User: The target is a SnoaL-like domain-containing protein from Actinomycetota.

Target sequence: MGRDAVTGWVERYEQAWRAQDVDGLDRLFAEDARYLRSPYDPEPLEGLDAIRGFWADPTPFTMTAAVIAADGPDAVVRVEVRYGGDKPQEYRDLWVLRFGPDGRAELFEEWAYWPEKTYTVAE

Starting nanobody, numbered sequentially along the chain: QVQLQESGGGLVQAGGSLRLSCVASGRTFSNYLVVWFRQAPGKERKFVAAIRLENTSYAESVKGRFTISRDNAKNTVHLQMNSLKPEDTAVYYCHSRVGKPGPPYWGKGTQVTVSS

The two are predicted to dock like this:
Amino acid sequence: MGRDAVTGWVERYEQAWRAQDVDGLDRLFAEDARYLRSPYDPEPLEGLDAIRGFWADPTPFTMTAAVIAADGPDAVVRVEVRYGGDKPQEYRDLWVLRFGPDGRAELFEEWAYWPEKTYTVAE
Amino acid sequence: QVQLQESGGGLVQAGGSLRLSCVASGRTFSNYLVVWFRQAPGKERKFVAAIRLENTSYAESVKGRFTISRDNAKNTVHLQMNSLKPEDTAVYYCHSRVGKPGPPYWGKGTQVTVSS
């Protein structure tokens, strides 16, 4: 995947999120895609139906994204998301992506950090 | 860590009402996304309703009948279920997360049974 193709994919991801287009997710994710919400996600989303179930977030947001690496099927995207309201929430993220030959993601792994997130996990 | 506990399930006749609650402990979840899912025997979990801040979303099959709401003072989310139908019979799960990233939190579920 070249940088332009990765950028296009990121734009479609944002559009699907903003529109809550659950049915359209088969254009973004392979049928057997894995979606990790963190590197140590104890319950990875396995397959398109699981990813569709996760998509339910009606909150308006702003997002910026930049492709910082693209190498064959692999890409890294730097993302910043902000939710509005009286107490805005924000996070910065790295999306680690692996694409299949049809341009759908086979792996989507988030490496997110937010204000007040500790460096080490308090277990 | 956030621990979630559902309550308010039970047996009700068709046309009746139930009010489910999801109480969080460990951390305030006032700005977290909270989603109700339901799972009938032998079927996959299905989206019912979601809330974050003042924004709500509903599955088409429950619009106009179910209302999701949040009481931040009690760290609780409610699902008011009216005009219940036998097809609403399922285990109802509370799910929460900070955003799209981050660890998911799930409750253990509460059974809702709607008799015809």

Reply: Every structure and outcome here is a computed prediction, and none reflects a measured affinity.

User: The first candidate is L33V+N55Y. Binder Leu33 in CDR1 touches target Asp57, and binder Asn55 in CDR2 lies against the target's Pro58, Thr59 and Pro60 loop. Does the pair improve complementarity?

Reply: Yes, predicted binding improves, making this the reference. Val33 and Tyr55 keep the same partners, while the nanobody settles differently and its Glu44 forms a salt bridge with target Arg52. An aromatic ring may suit the prolines, but neither change can be credited alone.

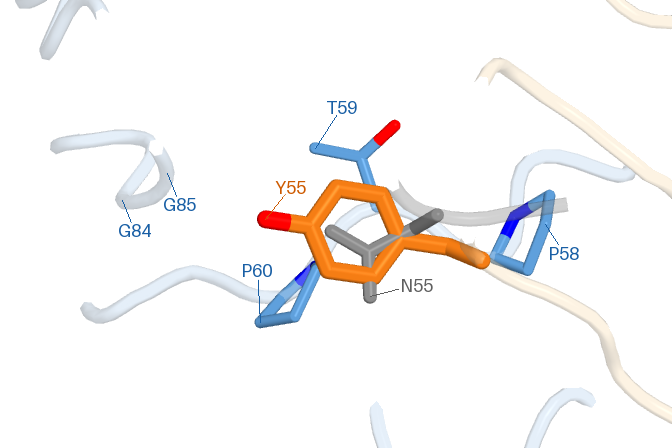
N55Y beside target Pro58, Thr59 and Pro60, with the old side chain gray, the new one orange and target residues blue. Only one of the repeated predictions is pictured each time, with dashes for its possible hydrogen bonds; the text counts only contacts that most of the models share.

User: Binder Asn31 in CDR1 has no steady contact, and Tyr55 rests on that proline-rich loop. Does N31D+Y55D leave binding intact?

Reply: No, predicted binding is far worse, and the nanobody cannot be placed reliably. Added negative charge may be unwelcome, though this pair cannot show at which position.

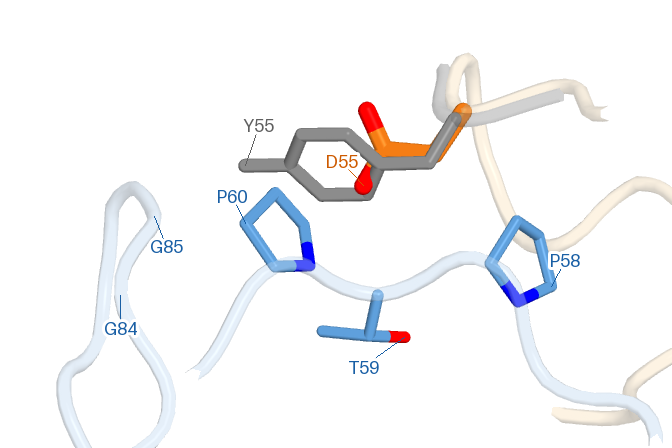
Y55D near target Pro58, Thr59 and Pro60, with the variant laid onto the earlier design's pose.

User: Binder Pro104 in CDR3 touches target Leu45. Does P104F make the association less stable?

Reply: Yes, the modelled association weakens. Phe104 meets target Arg37 instead, and the nanobody moves, losing its salt bridge to target Arg52 and a backbone hydrogen bond to target Asp23. The larger ring may not fit the previous arrangement.

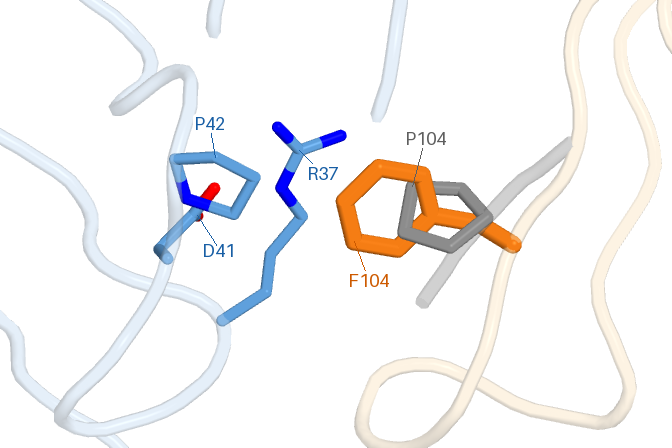
P104F near target Arg37, Asp41 and Pro42, with the old binder laid onto the new pose.

User: Back to binder Tyr55, against target Pro58, Thr59 and Pro60. Does Y55D alone improve the fit?

Reply: No, predicted binding falls sharply, again with no dependable placement, so this change suffices without N31D. A carboxylate is probably costly to bury against prolines, especially near the target's acidic Asp57.

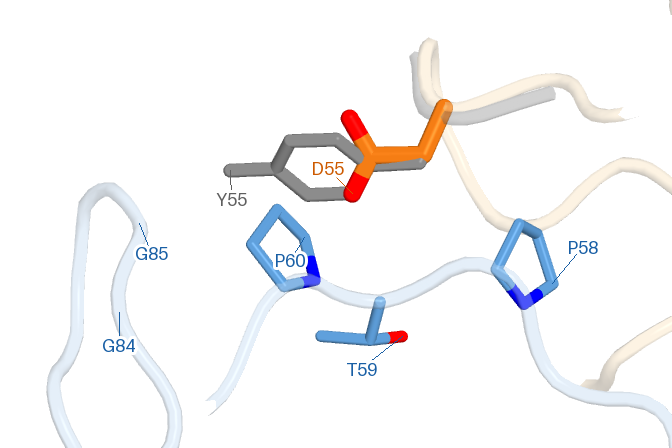
Y55D alone near target Pro58, Thr59 and Pro60, overlaid on the earlier design's pose.

User: Binder Lys100 in CDR3 has no lasting contact in the reference. Does K100W preserve binding?

Reply: Yes, and predicted binding improves, so the reference now includes it. Trp100 lies against target Arg37 and Phe54. Its broad ring plausibly suits both an arginine and an aromatic neighbor, supplying packing that the flexible lysine lacked.

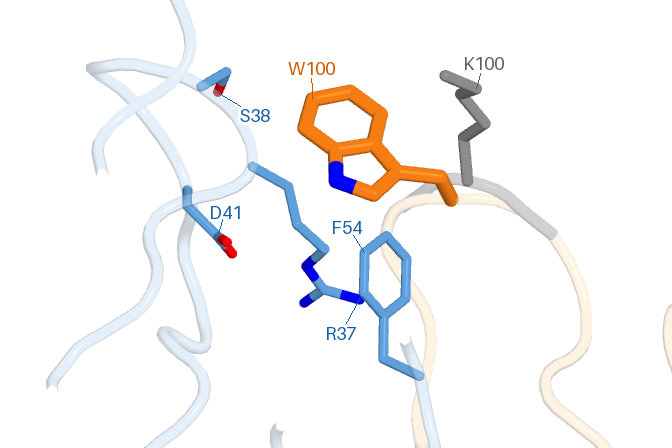
K100W with target Arg37, Ser38, Asp41 and Phe54.

User: In CDR2, binder Tyr55 covers the proline-rich loop and Ser57 touches target Gln20. Does Y55M+S57M destabilize the complex?

Reply: Yes, the predicted association is much less stable, and no trustworthy arrangement emerges. Methionine might fit the loop poorly or crowd target Gln20, but the two effects cannot be separated.

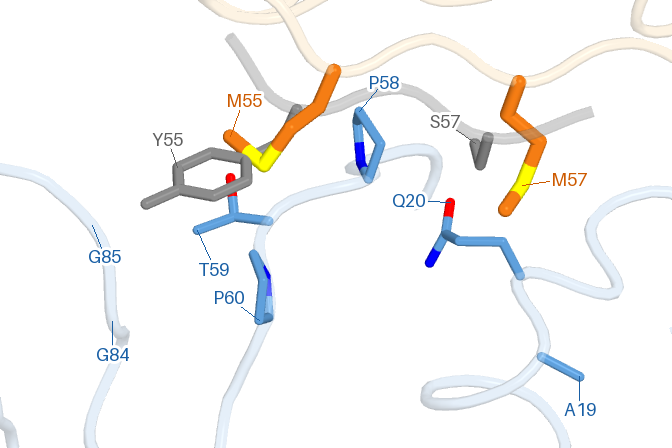
Y55M+S57M near target Gln20, Pro58, Thr59 and Pro60.

User: Binder Val33 sits against target Asp57. Does V33R improve complementarity?

Reply: No, computed binding is far worse. Arg33 touches target Phe54 and Asp57 and hydrogen-bonds to the backbone of Phe54 and Ala56, but forms no salt bridge. Binder Arg97 loses its own bond to that Phe54 backbone, suggesting that the two arginines compete for limited room.

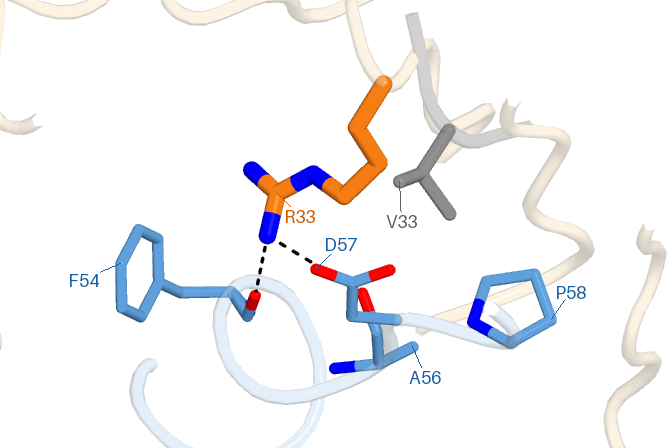
V33R among target Phe54, Ala56, Asp57 and Pro58.

User: Binder Pro101 in CDR3 only grazes target Arg37, Asp41 and Pro42. Does binding hold up with P101Y?

Reply: Yes, and it is predicted to strengthen, giving a new reference. Tyr101 rests against target Arg37 and Ser38. The longer aromatic side chain probably covers surface that proline could hardly reach.

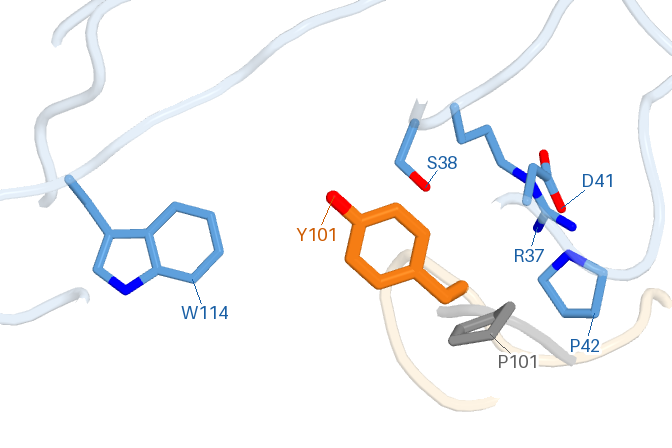
P101Y beside target Arg37, Ser38, Asp41 and Pro42.

User: In CDR3, binder Arg97 touches target Phe54 and hydrogen-bonds to its backbone, while Gly99 has no steady partner. Does R97H+G99D loosen the association?

Reply: No, the modelled association becomes more stable, and both changes enter the reference. His97 stays against target Phe54 and hydrogen-bonds to target Arg37, while Asp99 makes no lasting contact. Less positive charge near that arginine may help, and either change could contribute.

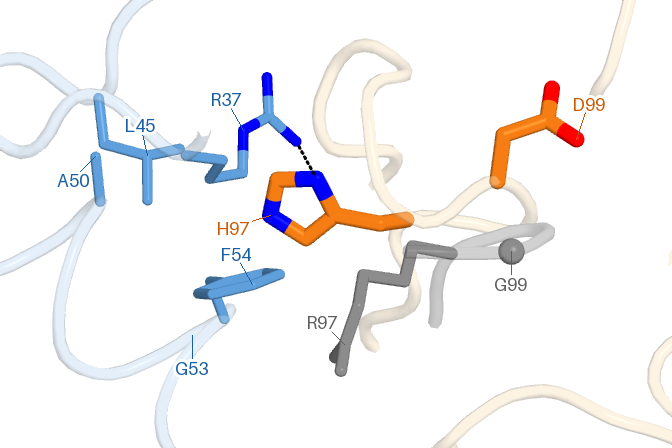
R97H+G99D, with target Arg37, Leu45 and Phe54.

User: Binder Tyr101 lies against target Arg37 and hydrogen-bonds to it through the backbone. Does Y101F improve the fit?

Reply: No, predicted binding is essentially unchanged, and the reference keeps tyrosine. Phe101 retains both interactions and also touches target Ser38, so the hydroxyl appears dispensable.

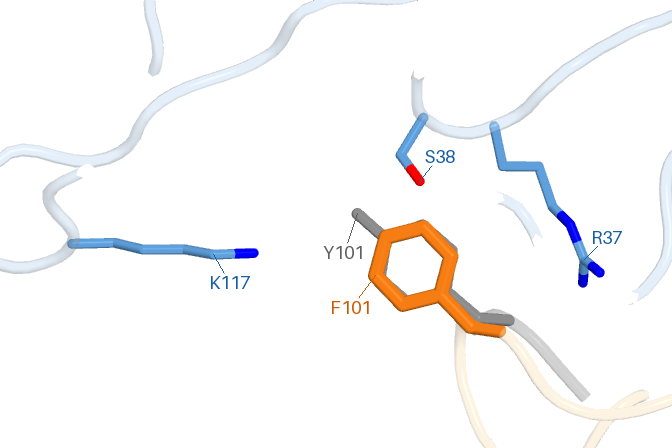
Y101F beside target Arg37 and Ser38.

User: Further along CDR3, binder Gly102 makes a backbone hydrogen bond to target Arg37, and Pro103 touches target Glu43. Does G102R+P103F leave binding intact?

Reply: No, it severely impairs predicted binding. Both new residues keep those contacts, but hydrogen bonds disappear between binder His97 and target Arg37 and between binder Arg52 and target Thr59. Replacing glycine and proline may distort the loop, or the added charge may repel target Arg37; the contacts alone do not explain so large a drop.

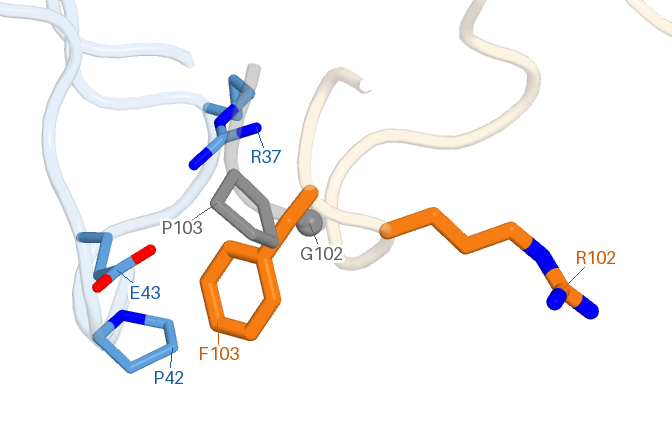
G102R+P103F near target Arg37, Pro42 and Glu43.

User: Binder Tyr55 still lies along target Pro58, Thr59 and Pro60. Does Y55F make the association less stable?

Reply: No, computed stability is about the same, and the reference stands. Phe55 covers the same residues, suggesting that this hydroxyl also contributes little.

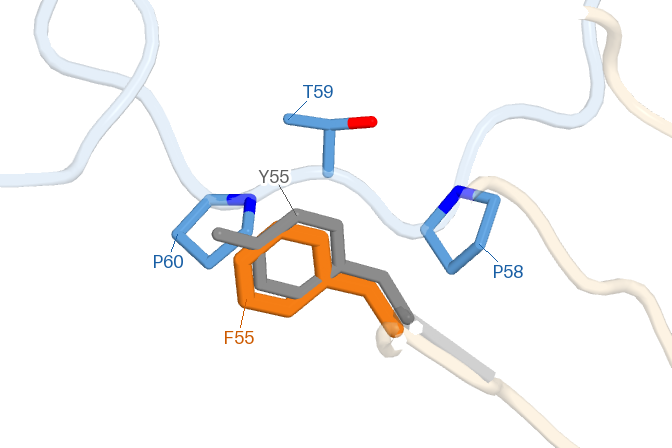
Y55F against target Pro58, Thr59 and Pro60.

User: Binder His97 hydrogen-bonds to target Arg37 and touches target Phe54. Does H97E improve complementarity?

Reply: No, predicted binding worsens. Glu97 forms a salt bridge with target Arg37 and still touches Phe54, but binder Trp100 loses its backbone bond to that arginine and Tyr101 loses its packing there. The new ion pair may draw the arginine away from its other partners.

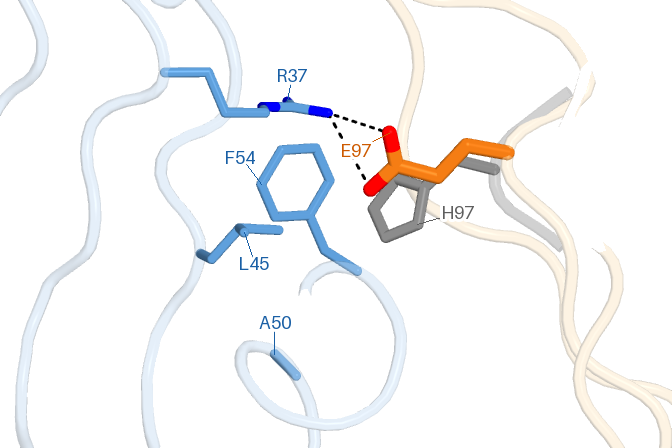
H97E with target Arg37, Leu45 and Phe54.

User: Y55N restores the starting residue where binder Tyr55 meets the proline-rich loop. Is binding preserved?

Reply: Yes, it is essentially untouched in the prediction, and the reference keeps tyrosine. Asn55 contacts the same loop residues, and binder Arg52 gains a salt bridge to target Asp57. A ring is therefore not required in this background. Since asparagine and aspartate are similar in size, charge looks like the problem with Y55D.

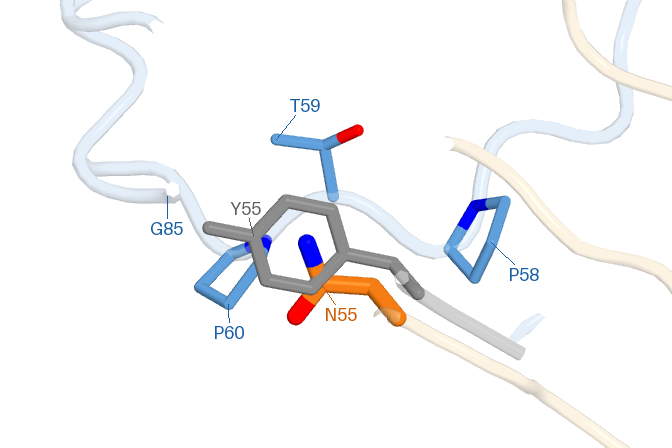
Y55N against target Pro58, Thr59 and Pro60.

User: Binder Gly102 bonds to target Arg37 through its backbone, while Pro104 now has no steady contact. Does G102S+P104F weaken the association?

Reply: Yes, the modelled complex is less stable. Phe104 reaches target Leu45 and Phe54, but Ser102 only brushes target Arg37, which also loses its hydrogen bond with binder His97 and its packing with Tyr101. The added hydrophobic contact apparently cannot compensate. P104F was unfavorable alone earlier, so serine need not be the cause.

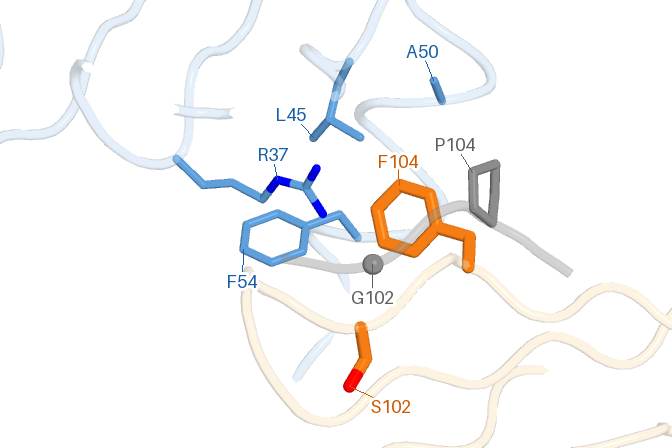
G102S+P104F near target Arg37, Leu45 and Phe54.

User: Binder Trp100 and Gly102 both make backbone hydrogen bonds to target Arg37, and Trp100 also touches target Phe54. Does W100D+G102K improve the fit?

Reply: No, predicted binding worsens. Asp100 finds no steady partner, Lys102 scarcely reaches target Arg37, and binder His97 trades its bond to that arginine for one to the target's Phe54 backbone. Losing the ring, losing the glycine, or both could loosen the loop's hold.

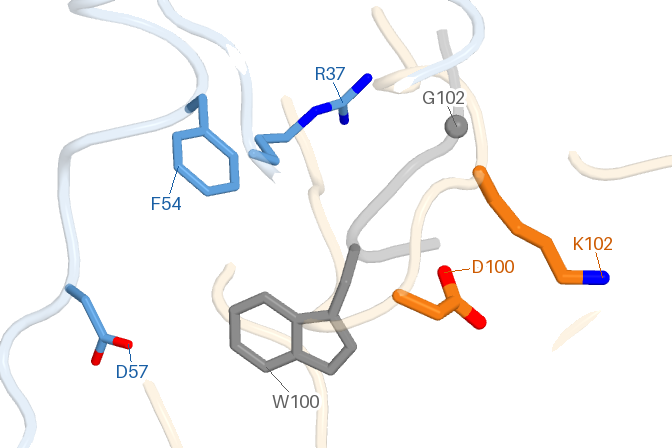
W100D+G102K near target Arg37, Phe54 and Asp57.

User: Which design is best overall, and what does this target want from a binder?

Reply: The best carries L33V+N55Y+R97H+G99D+K100W+P101Y. It is predicted to bind far better than the starting nanobody, with a confidently modelled interface.

Final sequence: QVQLQESGGGLVQAGGSLRLSCVASGRTFSNYVVVWFRQAPGKERKFVAAIRLEYTSYAESVKGRFTISRDNAKNTVHLQMNSLKPEDTAVYYCHSHVDWYGPPYWGKGTQVTVSS

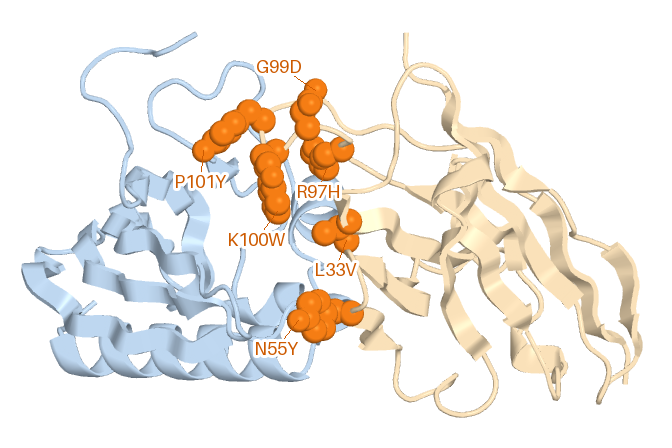
The whole final complex, with the target pale blue, the binder pale orange and side chains that differ from the start as orange spheres.

The predictions favor a CDR3 gathered around target Arg37 and Phe54. That means tryptophan at binder position 100, tyrosine or phenylalanine at 101, and histidine at 97, which arrived together with Asp99. Backbone hydrogen bonds from binder residues 100 to 102 hold the arginine. Keeping Gly102, Pro103 and Pro104 looks safest, although the first two were only changed in pairs.

Along the target's Asp57 to Pro60 stretch, the predictions favor a compact hydrophobic residue such as valine at binder position 33 and neutral tyrosine, phenylalanine or asparagine at 55. Binder Arg52 hydrogen-bonds to target Thr59, and framework Phe47 adds contact with target Val22 and Asp23, though neither binder position was varied.

They disfavor aspartate at binder position 55, arginine at 33, glutamate at 97, phenylalanine at 104, and paired methionines at 55 and 57. On this target, an extra salt bridge or hydrophobic contact is not expected to help if it disrupts the network around target Arg37.